Variants of a minibinder against a CBS domain-containing protein

The target was a CBS domain-containing protein from Oceanospirillales.

Target sequence: MMLIQEIMSEHLIPLSEEMSLPQAVDHLMASNMLGLPVVDSNKRVIGFLSEHDCIPYLLGDSYHCDSHVLVKNMMQPDPLTVSPASTVLELAQIMATNKPKIYPVVKQGILVGVVKRGQVMAALNQQLKHCRVA

Starting binder sequence: MSLLEQMLEIFQAELAYLENGGDARALVPEDMESLQEKSIKKWEKRKLKFLIKFYKKQVKKEKKEEKKNQ

Backbone model:
Amino acid sequence: MMLIQEIMSEHLIPLSEEMSLPQAVDHLMASNMLGLPVVDSNKRVIGFLSEHDCIPYLLGDSYHCDSHVLVKNMMQPDPLTVSPASTVLELAQIMATNKPKIYPVVKQGILVGVVKRGQVMAALNQQLKHCRVA
Amino acid sequence: MSLLEQMLEIFQAELAYLENGGDARALVPEDMESLQEKSIKKWEKRKLKFLIKFYKKQVKKEKKEEKKNQ
């Protein structure tokens, strides 16, 4: 049985709530992620910010000298999360009825990784290939 | 009407839609929902209120700049 902790991405740097819009955009682009979890100073997940969430602020000319838009102002609070101890099948069930493509992986409130829909699909496809005695 | 003013009007119309009982899921891209479903309307309203405040500020800056160039 495959666990989320076995397929999740652990080498990500989350956003902080006090990052500015330009800092957050640079961070998202450097990560090649469509969105990232937002954490507080204790690495507790407090939100989620996507590229889509950033676009209206970039369009609104937020880079003027006096613009102070922060991640905490743009982020979606209370994101849907999963446990590292959950199974890939359990997450697949969640994904079948829920829309997020990227799930923060959280242990006791603390961010430990992210898992993407593609990682779940790849893991399940690999299991399907092994159902045939190879 | 400037792009900033058009966007401000769009956000104001979206907030009015929600305040008049509109379905918040109609305003969120299907693949971008990261919130628990019960929270979507509350947080979409909060997001729109912040965007409206931000765009009002940017429109005001734009109008001041236009007056300086006239």

All structures and changes in binding described here were computed predictions, not experimental observations.

The first design put P29V/F50D into the starting binder, the initial incumbent (the best design so far), and predicted affinity fell. Binder Pro29, in the loop, had rested on target His52, and Phe50, in helix 2, on target Tyr57 and Asn73. The variant could not be placed reliably. Trading an aromatic ring for a charge may have been costly, but the two mutations were not separated.

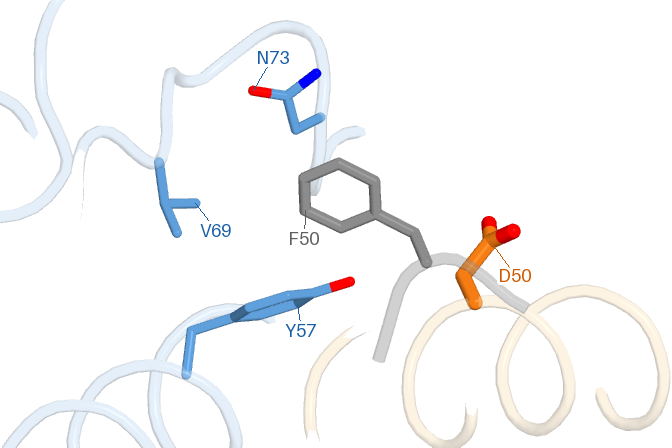
F50D beside target Tyr57, Val69 and Asn73, with the old side chain gray, the new one orange and target residues blue. Each close-up shows one of several predicted models, with close polar atoms joined by dashes; only those that persist from model to model count as bonds in the text.

L35M left predicted affinity about the same, so the incumbent stayed. In the binder loop, leucine had lain against target Gln76, Pro77 and Asp78, whereas methionine kept only Gln76. The position apparently tolerated another hydrophobic side chain of similar size.

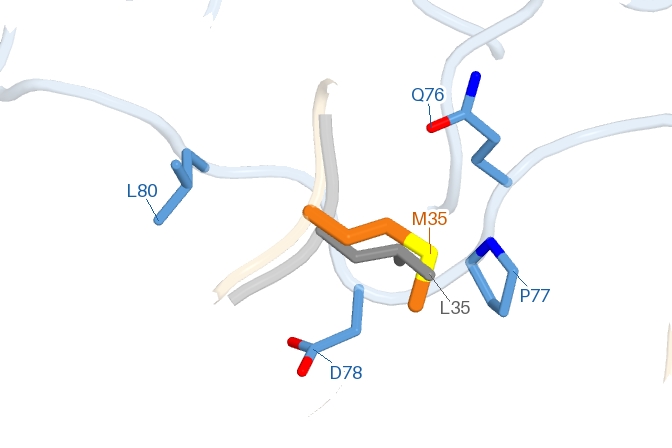
L35M with target Gln76, Pro77, Asp78 and Leu80.

With D31W/L51M, predicted affinity decreased. The binder's loop residue Asp31 had formed a salt bridge with target Lys101, and its Leu51, in helix 2, had touched target Tyr57. Tryptophan cannot make that ion pair, but without a dependable model of the complex the cause remained open.

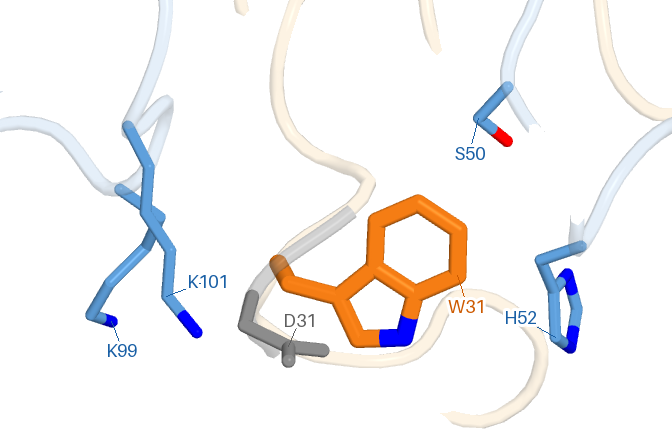
D31W among target Ser50, His52, Lys99 and Lys101.

R46I made no appreciable difference to predicted affinity and was not kept. Binder Arg46, in helix 2, had only grazed target Pro77, and isoleucine found no lasting partner. The salt bridge from binder Glu33 to target Lys99 also disappeared, which suggested that it mattered little.

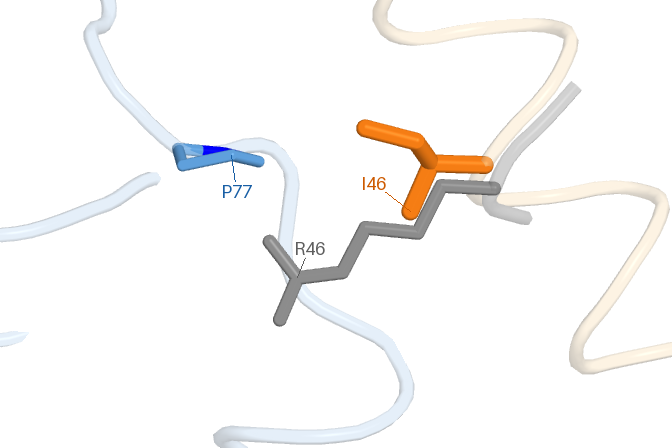
R46I near target Pro77.

Predicted affinity held steady with K57L/Q58S, and the incumbent remained. Binder position 57, in helix 2, had no stable contact with either side chain. At position 58, serine preserved glutamine's hydrogen bond to the backbone of target Gly60 and added a backbone hydrogen bond to target His64, perhaps offsetting the lost packing against Gly60.

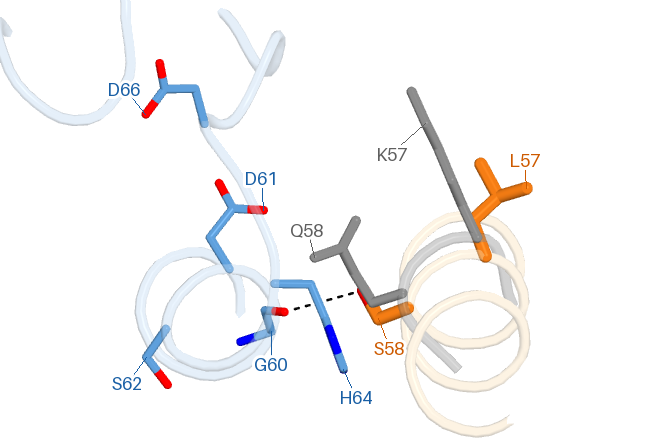
K57L/Q58S with target Gly60, Asp61, His64 and Asp66.

E30P/Q36A lowered predicted affinity. In the binder loop, Glu30 had leaned on target Lys99, while Gln36 had skimmed target Asp78 and Leu80. No trustworthy arrangement emerged for the variant. Proline restricts the backbone and might have distorted the loop, although the alanine could also have been responsible.

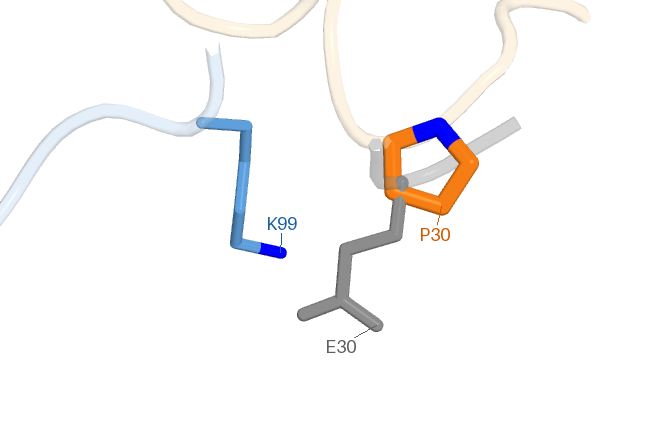
E30P next to target Lys99.

For F11V/L51F, predicted affinity fell. Binder Phe11, in helix 1, had been in marginal contact with target Pro56, and binder Leu51 had sat against target Tyr57. Shrinking one hydrophobic residue while enlarging another could have disturbed how the helices fitted, but the modelled complex was too uncertain to tell.

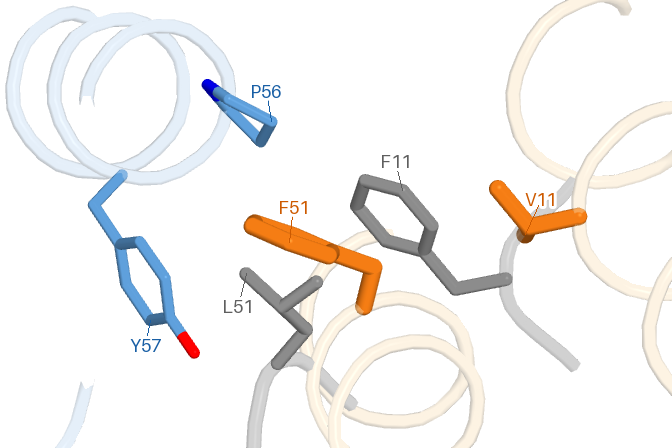
F11V/L51F with target Pro56 and Tyr57.

S34F increased predicted affinity, and this design became the incumbent. Serine in the binder loop had touched target Phe48 and shared a main-chain hydrogen bond with target Leu80. Phenylalanine retained both, extended its packing to target Ser50, Gln76 and Pro100, and gained a backbone hydrogen bond to Gln76. The ring probably covered a partly hydrophobic patch that serine was too small to fill.

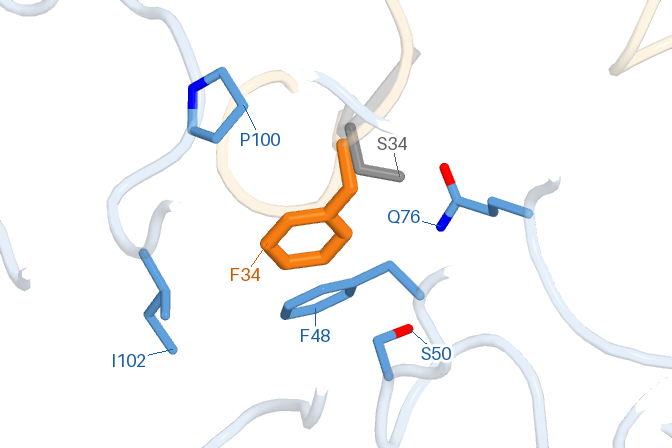
S34F among target Phe48, Ser50, Gln76, Pro100 and Ile102.

Predicted affinity rose with F34Y/L35M, and both mutations were carried forward. Tyrosine made the same contacts as phenylalanine, while methionine reached target Pro77 as well as Gln76. Nearby, binder Gln36 and Ser39 settled against target Asp78, the serine through a hydrogen bond. L35M had been neutral alone, which hinted at a role for the tyrosine, but that comparison had been made beside binder Ser34 and could not settle the credit.

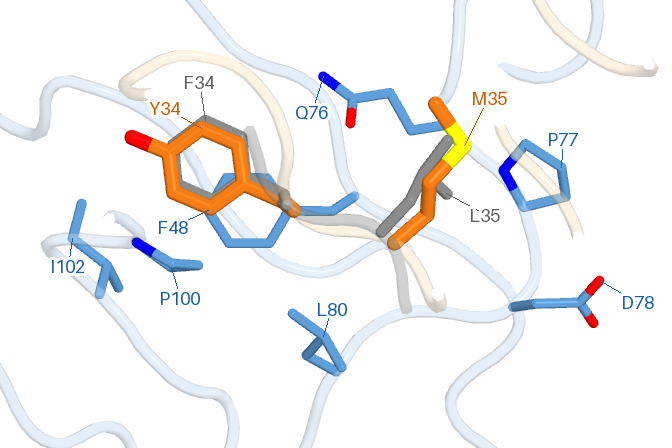
F34Y/L35M with target Phe48, Gln76, Pro77, Asp78 and Pro100.

M35V/Q58K left predicted affinity essentially unchanged and was set aside. Valine only brushed the target's Gln76 and Pro77, where methionine had packed. Lysine gave up glutamine's hydrogen bond to target Gly60 but formed salt bridges with target Asp61 and Asp66 and a hydrogen bond to the backbone of target His64. A loss and a gain may have cancelled, or both may have been small.

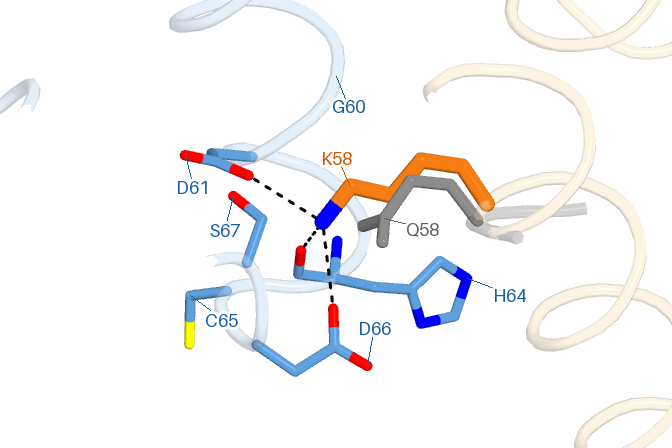
Q58K with target Gly60, Asp61, His64 and Asp66.

With D31L, predicted affinity fell sharply. In the incumbent, Asp31 lay just within reach of target Lys99 and Lys101; leucine instead grazed target Gln76. Binder Met32 left target His52, and both it and binder Tyr34 lost backbone hydrogen bonds to target Gln76. The aspartate may have helped position the loop despite making little direct contact.

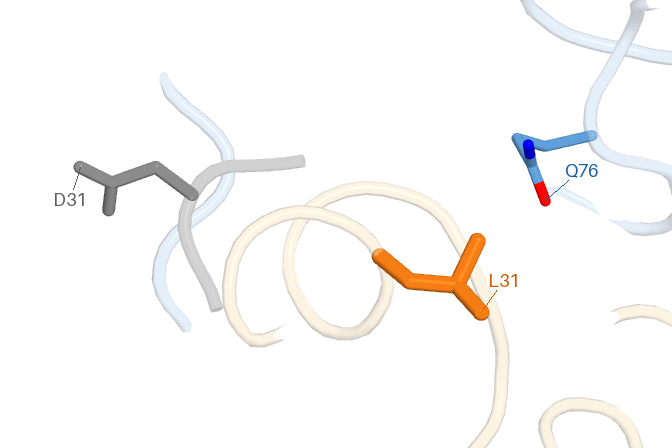
D31L near target Gln76, with the old binder laid onto the new pose.

Y34H decreased predicted affinity. Histidine kept the backbone hydrogen bonds and still met target Phe48 and Pro100, but no longer packed against target Ser50 or Gln76. Its smaller, more polar ring presumably covered the patch less well.

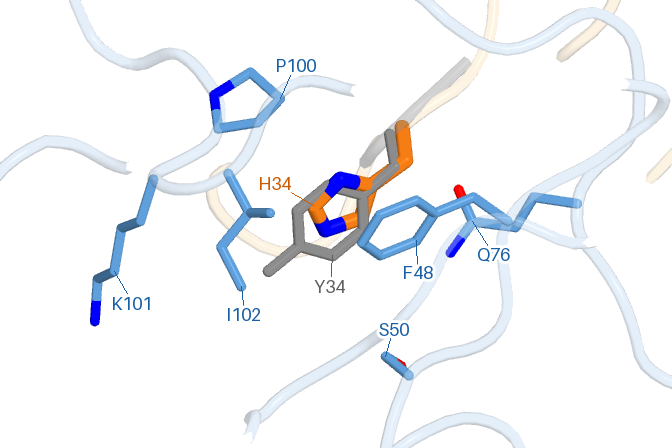
Y34H among target Phe48, Ser50, Gln76 and Pro100.

Predicted affinity hardly moved with W43R/F54L, so neither helix 2 mutation was retained. Like tryptophan, arginine lay along target Gln76 and Pro77 and hydrogen bonded to the backbone of target Met75, and it added a salt bridge to target Asp53. Leucine kept phenylalanine's contact with target Gly60 but lost target Tyr57, Asp61 and Val69. New polar contacts may have compensated for the reduced packing.

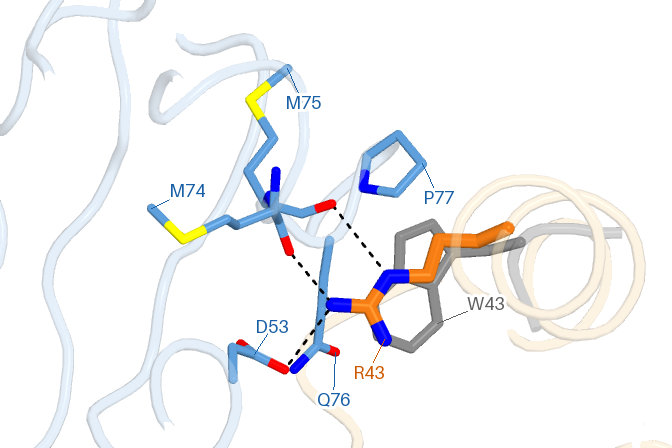
W43R with target Asp53, Met74, Met75, Gln76 and Pro77.

A24P/M35I gave about the same predicted affinity as the incumbent, which stayed. Binder loop position 24 made no persistent target contact before or after. Isoleucine at position 35 met target Pro77 and Asp78 in place of methionine's Gln76 and Pro77, seemingly an even exchange.

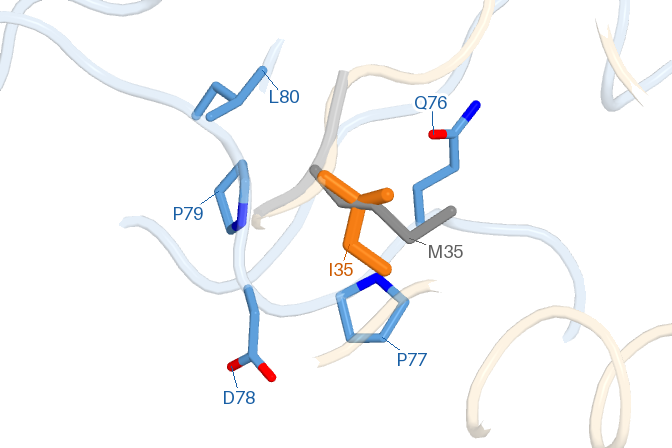
M35I beside target Gln76 through Leu80.

Y34T/R46L brought a large decrease in predicted affinity. Threonine hydrogen bonded to target Gln76 and touched target Pro79, but lost the ring's packing against target Ser50 and Pro100. Binder Met35 and Gln36 also lost contacts with target Pro77 and Asp78, respectively. Leucine at position 46 gave up only glancing contacts with target Met75 and Pro77. Since R46I had been neutral earlier, removal of the ring was the likelier cause, though it was not isolated.

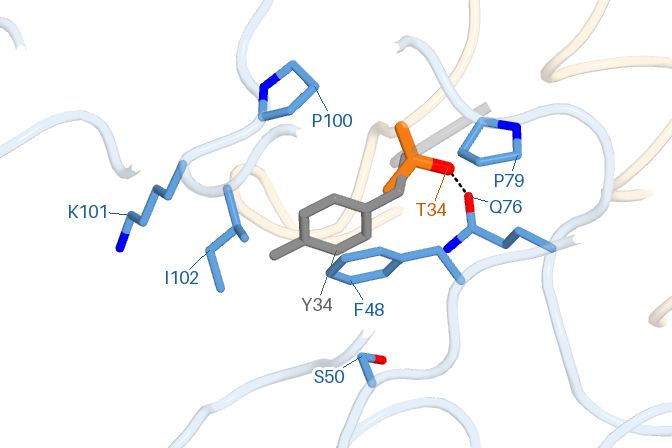
Y34T with target Phe48, Ser50, Gln76, Pro79 and Pro100.

Predicted affinity fell steeply with D31I. Of the target lysines near the aspartate, isoleucine stayed faintly in touch with Lys101 alone. Binder Tyr34 lost its packing against target Ser50 and its backbone hydrogen bond to target Gln76, and binder Met35 slipped off target Pro77. As with leucine, a hydrophobic residue beside these positive charges seemed to unsettle the neighboring loop.

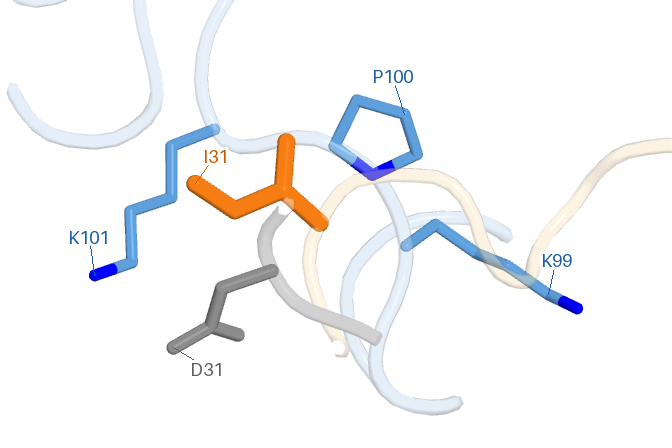
D31I near target Lys99, Pro100 and Lys101.

With F50L/L51Y, predicted affinity decreased greatly. Binder Phe50 had covered target Tyr57, Val69 and Asn73, a surface that leucine scarcely reached. Tyrosine at position 51 kept the old leucine's partners, target Pro56 and Tyr57. Farther away, binder Met32 and Tyr34 lost their backbone hydrogen bonds to target Gln76, suggesting that altered packing on helix 2, from either mutation, had shifted the loop too.

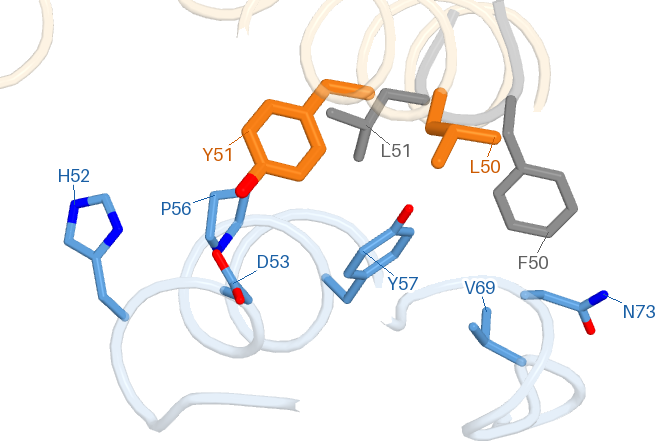
F50L/L51Y with target Pro56, Tyr57, Val69 and Asn73.

With E33R/Q58K, predicted affinity rose sharply, giving a new incumbent. Binder Lys58 again replaced the hydrogen bond to target Gly60 with one to the backbone of target His64 and paired with target Asp61 and Asp66, a natural match for that acidic patch. Binder Arg33, like the glutamate before it, only skimmed target Gln76, Leu80 and Pro100, while binder Asp31 gained contact with target Asn98. The same salt bridges had brought no net gain alongside M35V. Either valine had masked their benefit or arginine contributed in a way its contacts did not explain, and both were possible.

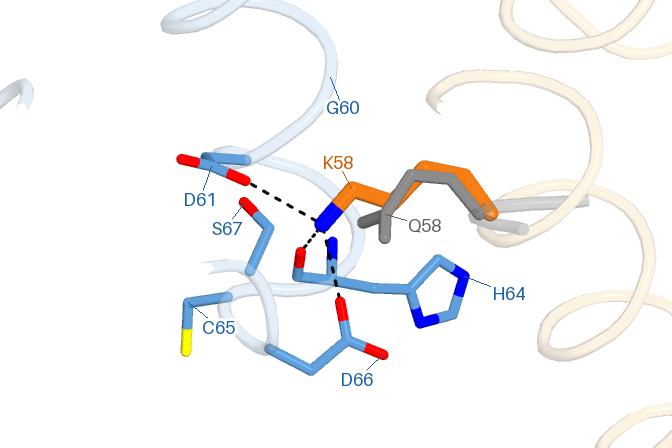
Q58K beside target Gly60, Asp61, His64 and Asp66.

Y34V caused a large fall in predicted affinity. Valine retained the backbone hydrogen bonds and still touched target Phe48, Gln76 and Pro100, losing target Ser50. That modest change did not account for the size of the fall, although a short, branched side chain probably buried much less surface than a ring.

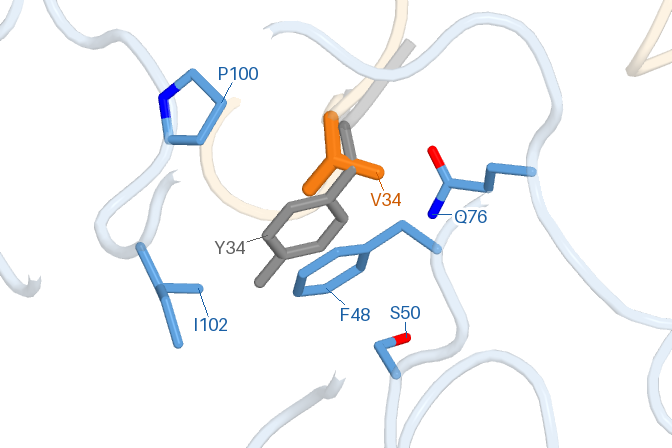
Y34V among target Phe48, Ser50, Gln76 and Pro100.

The best design overall carried E33R/S34Y/L35M/Q58K relative to the start. Its predicted affinity was far higher, and its interface was modelled with confidence.

Final binder sequence: MSLLEQMLEIFQAELAYLENGGDARALVPEDMRYMQEKSIKKWEKRKLKFLIKFYKKKVKKEKKEEKKNQ

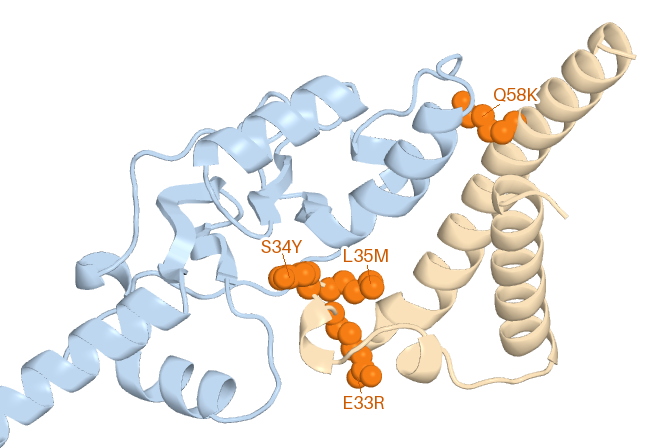
The whole final complex, with the target pale blue, the binder pale orange and side chains that differ from the start as orange spheres.

The predictions most clearly favored a large aromatic residue at binder position 34, tyrosine in the best design, against target Phe48, Ser50, Gln76 and Pro100. Around it, the binder loop made backbone hydrogen bonds with target Gln76, Asp78 and Leu80. Aspartate was preferred at binder position 31, while position 35 accepted medium-sized hydrophobic residues. Binder Lys58, facing target Asp61 and Asp66, was favored together with binder Arg33.

On helix 2, the predictions favored keeping binder Phe50 and Leu51 against target Tyr57, although these were only ever changed alongside another residue. Binder Trp43 and Phe54 supplied further packing but tolerated joint replacement by arginine and leucine. Other contacts, including binder Tyr55 on target Pro56 and Gly60 and binder Lys61 with target Asp66, went untested. The predictions argued against smaller side chains at binder position 34, hydrophobic ones at position 31, and changes that pulled the binder's loop backbone away from target Gln76.